# A minibinder against 3-hydroxylacyl-ACP dehydratase

The target is 3-hydroxylacyl-ACP dehydratase from Gammaproteobacteria.

Target sequence: MLKHNEICNLIPHTGDMCLLDTVESWDAKKIVCLSNTHKKKNHPLRNSKGLPMLSLMEYGAQAMAVHGCLLADKEGLIMKEGYLAALRDIQITKGWLSDIESELKISAERIYAEKGNMIYTINVYARGKKLISGRATVISRFINRETIS

Starting binder sequence: QPTPAARQVEARQELVDEALARGARKVDLRLIPEGLTPAEVEEYRRDPVAFVRKHGIRLSARFPSIGSLRAELIED

Predicted complex (target, then binder):
């Protein structure tokens, strides 16, 4: 279980843009994260009307980035870069994320991987209700940590 | 005042909402790196995986936030 500060050390997102509170669990294919940051009035993705529900895909993107970094570290690799190229088959609940009072559960499951070209299924829940789902295409570059020394 | 990232997420939400209102069964977004020439945007649209592998260093951001990228609907 990783805490907020440990998460923010893995990815380049800093301050209020580091959106995940906890890594609840992860394995070779899947990561599950928790967050309450959507409740913050100073949320960086908030506009004058509220926090758009599509903000949840940024939560998913950060979960994927954390998952990629954890996998790379376990294999003696360094994740040099990760690029989100596409979001497909987006299903989204109407309404504003700022109106959701319960904790978010963010699930990212890698369903395809070949040489840094990856596809994840992203699902985000609040109190067991699915708020958003989609498939993300991620392109990453990894380098061998041993070649750096 | 909304951040640049907040404005992009708002615009992206509007694209998704408009597609759903039109009855789209499938809503797909392409995320486009900043700083590309029009010719590079067309190259990227054709094969983003190949483009990123060819031009990787030029993309400038290690893990760009979704809100920092321009988005467009992918129409089939």
């Amino acid at each position: 279980m990783l805490k907020h500060n440990e998460i923010c050390n893995l990815i380049p997102h800093t301050g209020d843009m580091c959106l995940l509170d906890t890594v609840e669990s992860w394995d070779a294919k899947k990561i599950v994260c928790l967050s309450n940051t959507h409740k913050k009035k100073n949320h960086p993705l908030r506009n004058s009307k509220g926090l758009p529900m599509l903000s949840l895909m940024e939560y998913g993107a950060q979960a994927m980035a954390v998952h990629g970094c954890l996998l790379a570290d376990k294999e003696g690799l360094i994740m040099k870069e990760g690029y989100l190229a596409a979001l497909r088959d987006i299903q989204i609940t109407k309404g504003w994320l700022s109106d959701i009072e319960s904790e978010l559960k963010i699930s990212a499951e890698r369903i395809y991987a070949e040489k840094g070209n990856m596809i994840y299924t992203i699902n985000v829940y609040a109190r067991g209700k699915k708020l958003i789902s989609g498939r993300a295409t991620v392109i990453s570059r990894f380098i061998n940590r041993e070649t750096i020394s | 005042q909304p951040t640049p990232a907040a404005r992009q997420v708002e615009a992206r939400q509007e694209l998704v909402d408009e597609a759903l209102a039109r009855g789209a069964r499938k809503v797909d977004l392409r995320l486009i790196p900043e700083g590309l020439t029009p010719a590079e945007v067309e190259e990227y649209r054709r094969d983003p995986v190949a483009f990123v592998r060819k031009h990787g260093i030029r993309l400038s951001a290690r893990f760009p936030s979704i809100g920092s990228l321009r988005a467009e609907l992918i129409e089939d």

All structures here are modelled, and their effects on binding are estimates that no experiment has tested.

## The binder's strand and third helix

Round 1: What do V27T in the binder's strand and R53K in its third helix do?

Prediction: The modelled interaction gets weaker, so the starting design remains the parent, the best design so far. T27 keeps valine's backbone hydrogen bonds to target D89 and I90, while K53 loses arginine's bond to the target K115 backbone. A polar threonine may suit the neighborhood of I90 poorly, but neither substitution is tested alone.

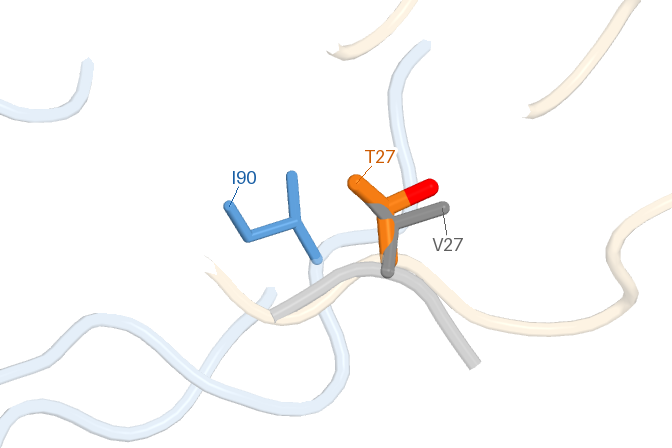
V27T beside target I90, with the old side chain gray, the new one orange and the target blue. Dashes in these pictures mark polar contacts in a single prediction; some don't hold up in repeat predictions, and the text doesn't count them.

Round 2: How does the binder fare with T3V near its N-terminus and D28W in its strand?

Prediction: Predicted affinity is much lower. Valine has no hydroxyl and loses the hydrogen bond to the target P44 backbone. W28 still rests against target R88, but gives up aspartate's salt bridge to it and a hydrogen bond to the target D89 backbone. These polar losses could together account for the drop.

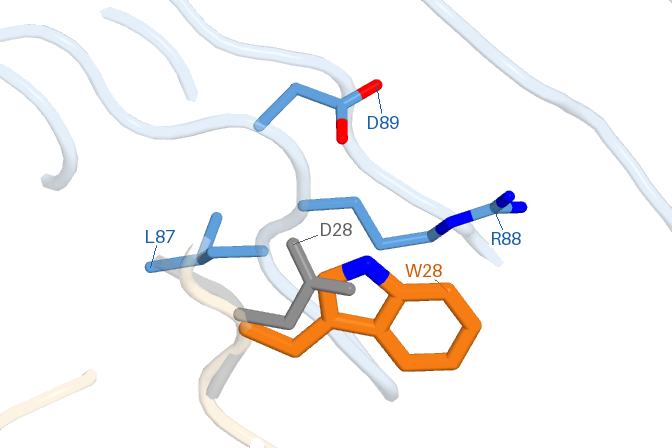
D28W with target L87, R88 and D89.

Round 3: What if T3A is paired with G56M in the third helix?

Prediction: Modelled binding is about the same, and the parent stays. A3 also loses the bond to target P44, while M56 reaches target E81, I139 and S140 where glycine only grazed E81. The changes may offset each other, or both may matter little.

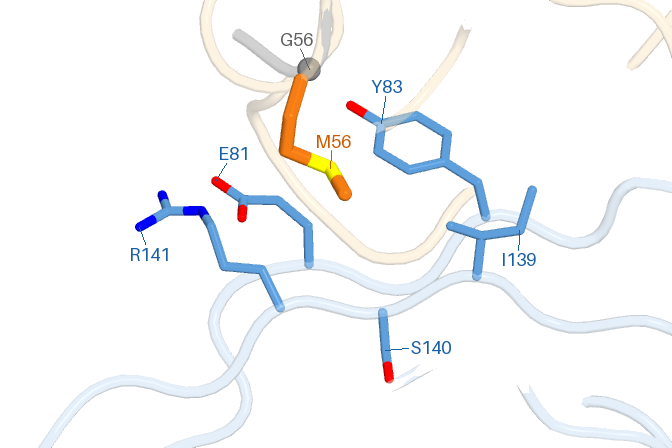
G56M with target E81, Y83, I139, S140 and R141.

Round 4: What does R53T do on its own?

Prediction: Expected affinity hardly changes, and the substitution is not kept. Threonine loses the hydrogen bond to the target K115 backbone, so that bond appears dispensable. This points, indirectly, to V27T as the costlier change in round 1.

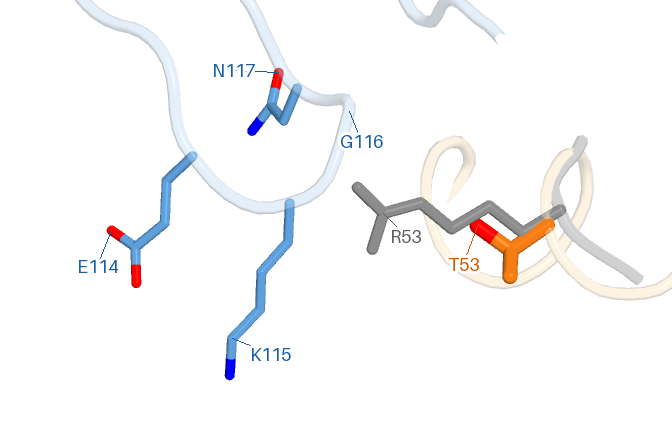
R53T near target E114, K115, G116 and N117.

Round 5: What follows from I32S in the binder's strand?

Prediction: It is expected to reduce affinity. Isoleucine only brushes target Y83, and serine makes no lasting contact. So small a difference explains little, though isoleucine, which favors strands, may support the binder's own shape.

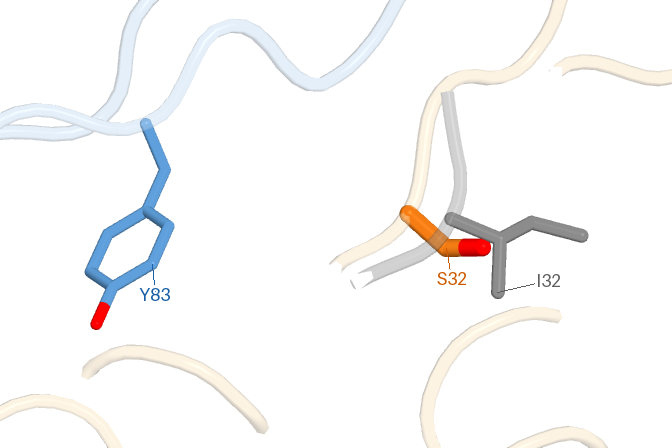
I32S beside target Y83.

## The loop after the third helix, and the strand

Round 6: What happens when R62D reverses a charge in the binder's loop?

Prediction: The variant outperforms the parent in silico and takes its place. Arginine lay against target K80 and E81 and hydrogen-bonded to the backbones of M79 and G82, whereas aspartate just skims target P12 and H13. Binder P64 also loses contact with target Y83. The contacts do not explain the gain.

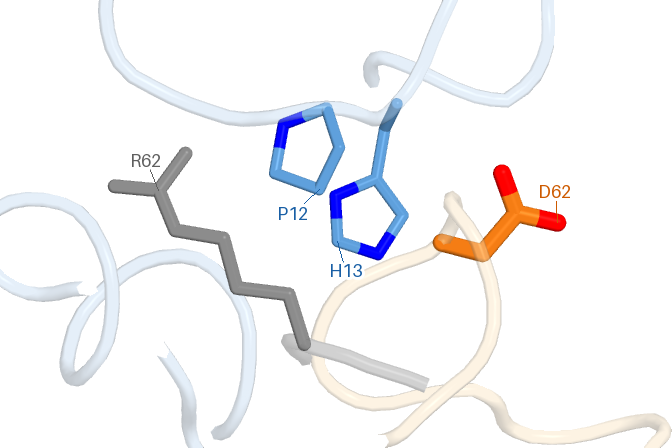
R62D near target P12 and H13, with the old binder laid onto the new pose.

Round 7: How does the strand respond to V27Y?

Prediction: Tyrosine is predicted to diminish binding sharply. Its ring packs against target I90 and I92, but the backbone hydrogen bond to target D89 disappears. The bulk probably disturbs the strand pairing. Together with round 1, this suggests a preference for a compact, nonpolar side chain.

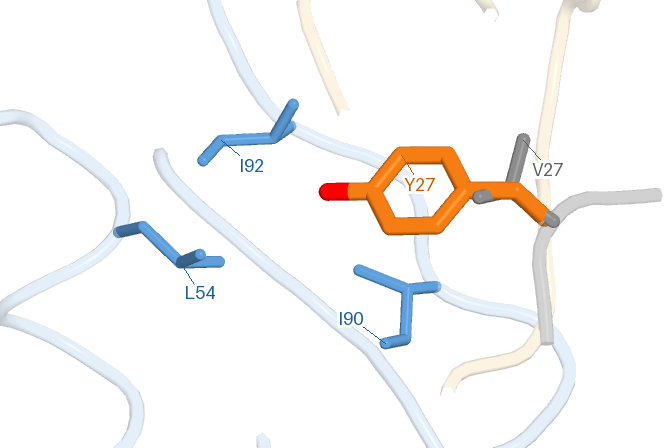
V27Y with target L54, I90 and I92.

Round 8: What is the effect of R30S, further along the strand?

Prediction: Predicted affinity is lower. Arginine has only glancing contact with target A85 and A86, and serine with A85 alone. The interface offers no clear reason for the decline.

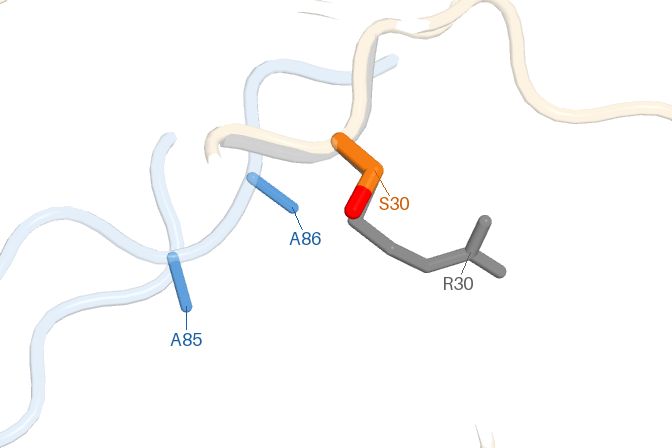
R30S beside target A85 and A86.

Round 9: What comes of P33G and L59W, both in binder loops?

Prediction: The modelled interaction gets far weaker. P33 and L59 both rested on target Y83, with L59 also touching G82, and neither replacement holds a contact. The binder shifts, and its F63 loses target P12 and A65. Glycine's flexibility, tryptophan's size or both may unsettle the packing around Y83.

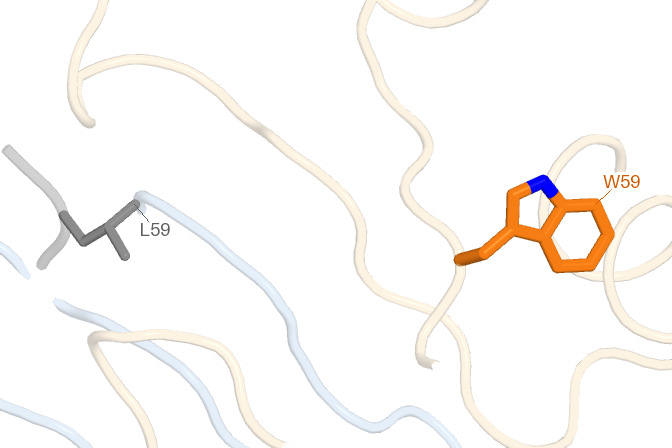
L59W, with the old binder laid onto the new pose and no target residue close enough to draw.

## The first helix, with the strand and loop

Round 10: What do Q13L in the first helix and D28R in the strand do together?

Prediction: The pair underperforms badly in silico, and no reliable binding arrangement emerges. In the parent, Q13 packs against target P52 and L54 and hydrogen-bonds to the backbones of M53 and L54. A leucine side chain cannot make those bonds. D28R, meanwhile, puts a positive charge where the binder meets target R88. Either could be responsible.

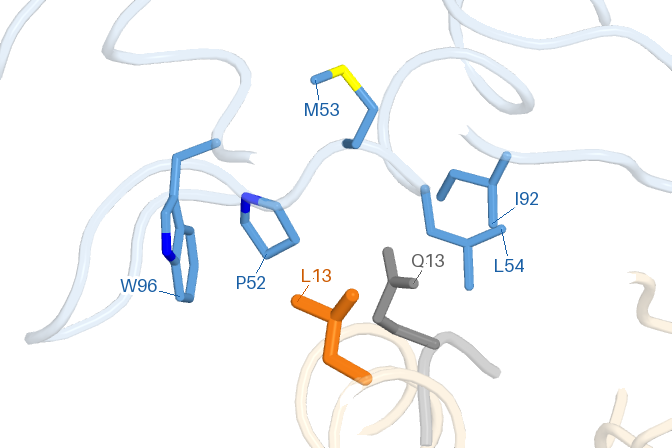
Q13L with target P52, M53, L54, I92 and W96.

Round 11: How do R12L in the first helix and D62R in the loop compare with the parent?

Prediction: Together they are predicted to boost binding, and this design becomes the parent. L12 packs against target L54 as arginine did, plausibly a better match for that nonpolar side chain. The restored R62 hydrogen-bonds to the backbones of target M79, K80 and G82, and binder I66 regains its bond to target E58.

This design differs from the start only by R12L and also outperforms it in silico, so leucine earns credit there. Whether arginine or aspartate is the better partner for L12 remains untested.

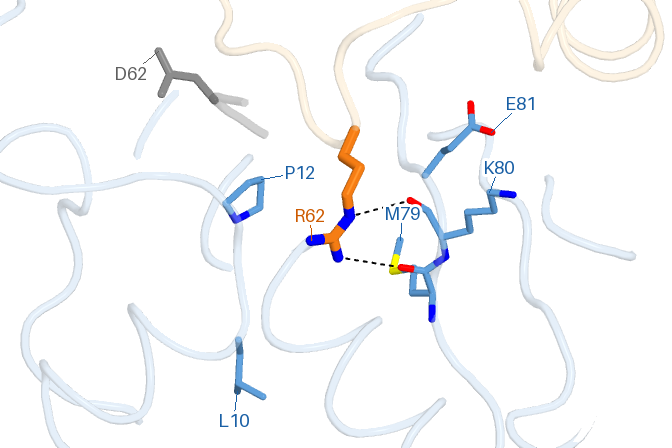
D62R with target L10, P12, M79, K80 and E81, the old binder laid onto the new pose.

## The strand pairing and its surroundings

Round 12: What results from L29F in the strand with A61S in the loop?

Prediction: They are expected to reduce affinity. Like leucine, F29 pairs with the target L87 backbone and packs against target I90. S61 loses alanine's faint touch on target Y83. These small differences do not reveal the cause.

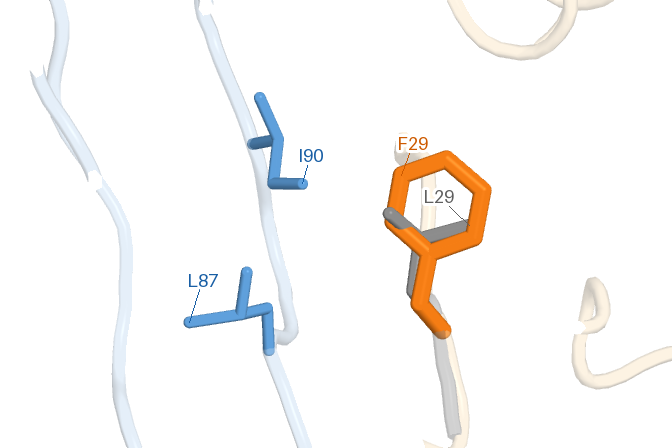
L29F with target L87 and I90.

Round 13: And if L29F comes with I57P in the third helix?

Prediction: This combination also underperforms in silico. F29 again keeps leucine's contacts, and P57 meets target R141 where isoleucine had no stable partner. Proline may strain the helix. The shared L29F is a suspect in both rounds, though it is never isolated.

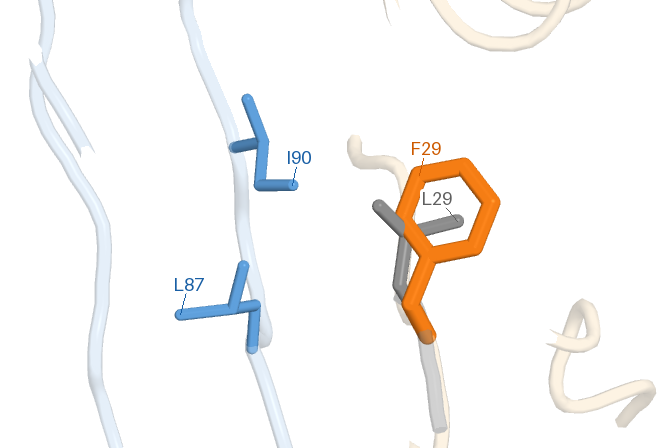
L29F, in the variant carrying I57P, with target L87 and I90.

Round 14: What about R25E just before the strand, with D28N within it?

Prediction: Predicted affinity is essentially unchanged, and the parent stays. Binder position 25 remains in light contact with target Q91. N28 loses the salt bridge but still packs against target R88 and hydrogen-bonds to the D89 backbone. Given the tryptophan and arginine variants, small size and hydrogen bonding may matter more here than negative charge.

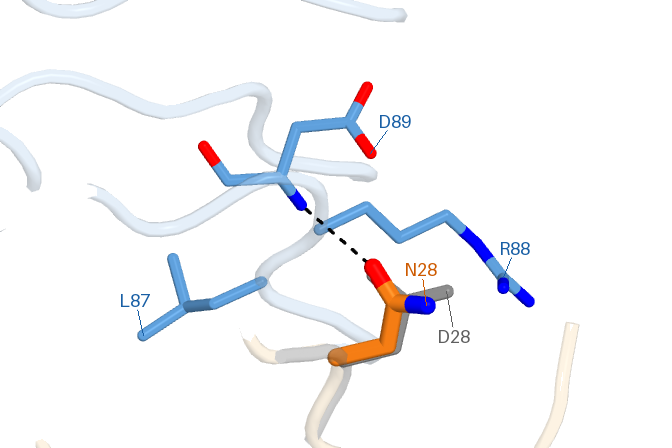
D28N with target L87, R88 and D89.

Round 15: How does V52M in the third helix fare?

Prediction: It performs on a par with the parent in silico and is not adopted. Methionine covers target Y83 and I139 just as valine does. This nonpolar patch seems to accept a longer, flexible side chain without rewarding it.

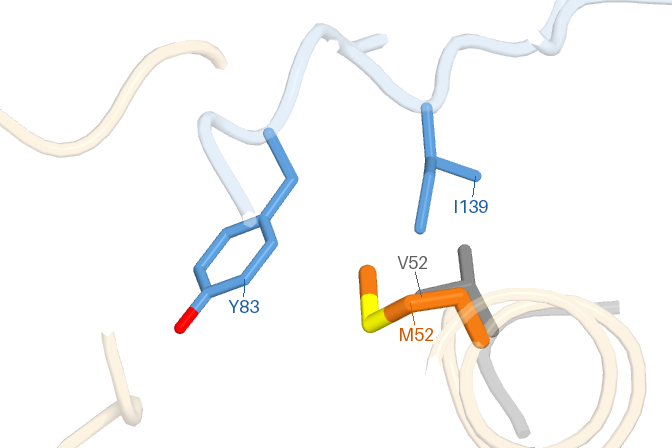
V52M with target Y83 and I139.

Round 16: What does L20R do in the first helix?

Prediction: The modelled interaction holds level, leaving the parent in place. Leucine grazes target I92, and arginine grazes I90 and Q91. The position is probably peripheral enough to tolerate a charge.

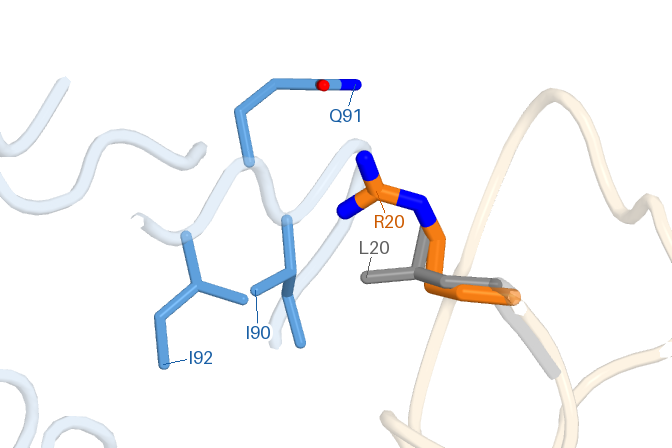
L20R near target I90, Q91 and I92.

## Contacts along the target's strand

Round 17: What happens with F63L and S65A in the binder's loop?

Prediction: The modelled interaction gets weaker. F63 nestles among target P12, A65, C69, M79, E81 and G82. Leucine gains a backbone hydrogen bond to target H13 but no longer reaches P12, C69 or E81, and binder R62 loses its bonds to target M79 and K80. Binder position 65 makes only light contact either way, so a less well filled pocket is the likelier, though unproven, cause.

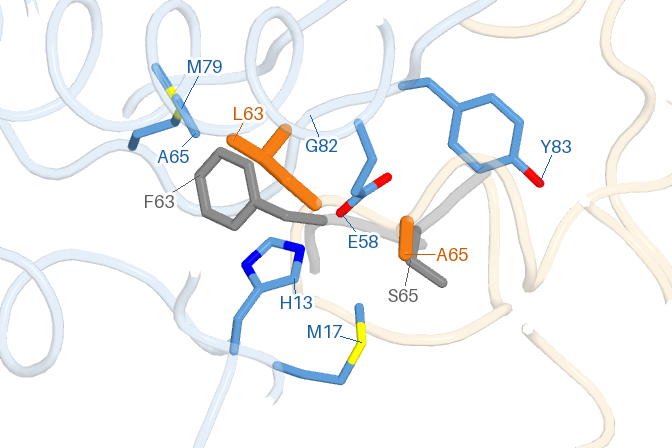
F63L and S65A with target H13, M17, E58, A65, M79, G82 and Y83.

Round 18: How does the strand take R30F?

Prediction: Phenylalanine is predicted to diminish binding. Like serine in round 8, it only brushes target A85. Since a small polar residue and a large aromatic one both fall short, arginine may serve the binder in a way these contacts do not show.

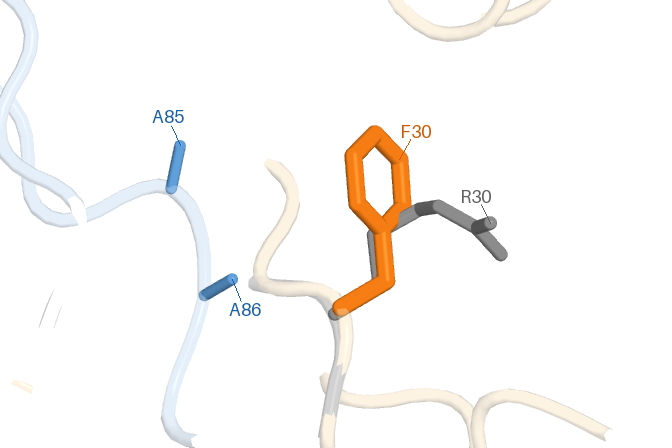
R30F beside target A85 and A86.

Round 19: What do the neighboring strand substitutions R30L and L31A do?

Prediction: Predicted affinity is lower, and the parent stays. L30 gains packing against target A86. A31 keeps its backbone pairing with target A85 and picks up Y83, but loses leucine's packing against L84 and L87. Binder L12 and V16 also leave target L54. Lost nonpolar contact is a plausible cause, although replacing R30 is unfavorable by itself in both earlier cases.

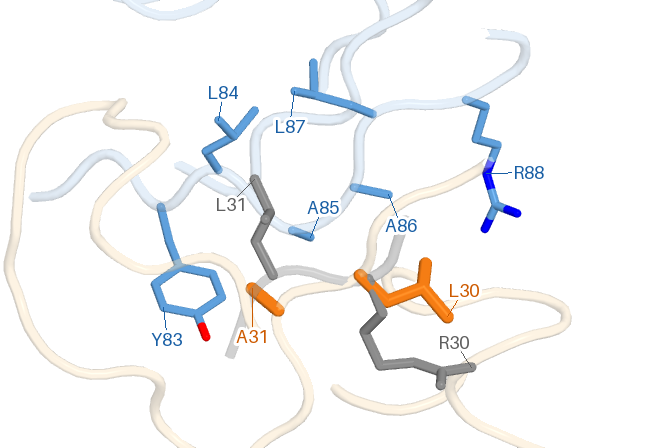
R30L and L31A along target Y83 to R88.

## What the target wants from a binder

The best design overall comes from round 11 and differs from the start only by R12L.

Final binder sequence: QPTPAARQVEALQELVDEALARGARKVDLRLIPEGLTPAEVEEYRRDPVAFVRKHGIRLSARFPSIGSLRAELIED

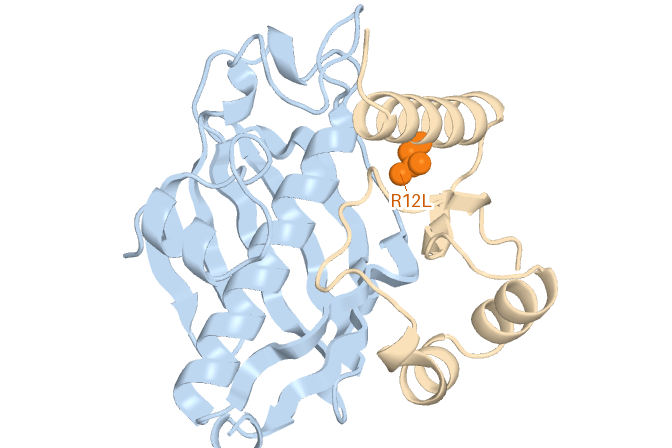
The final complex, with the target pale blue, the binder pale orange and the side chain that differs from the start as orange spheres.

The predictions favor a binder strand that pairs with the target backbone at A85, L87, D89 and I90. It does best with compact, nonpolar V27, a small hydrogen-bonding aspartate or asparagine at 28, leucines at 29 and 31, and R30 and I32 left in place.

On the binder's first helix, they favor leucine at 12 against target L54, beside Q13 and its hydrogen bonds to the target backbone. Elsewhere, aromatic F63 fills the pocket by target A65 and C69, while nonpolar residues at binder positions 52 and 59 cover target Y83. The preferences at 13, 29, 31, 59 and 63 rest on paired substitutions and are less certain. Binder positions 20 and 53 appear tolerant, and 62 remains open between arginine and aspartate.

The predictions argue against bulky aromatics along the binder's strand, a positive charge facing target R88, and changes that strip packing from target L54 or Y83. Added contacts are no guarantee of higher predicted affinity, especially when they come at the expense of backbone pairing.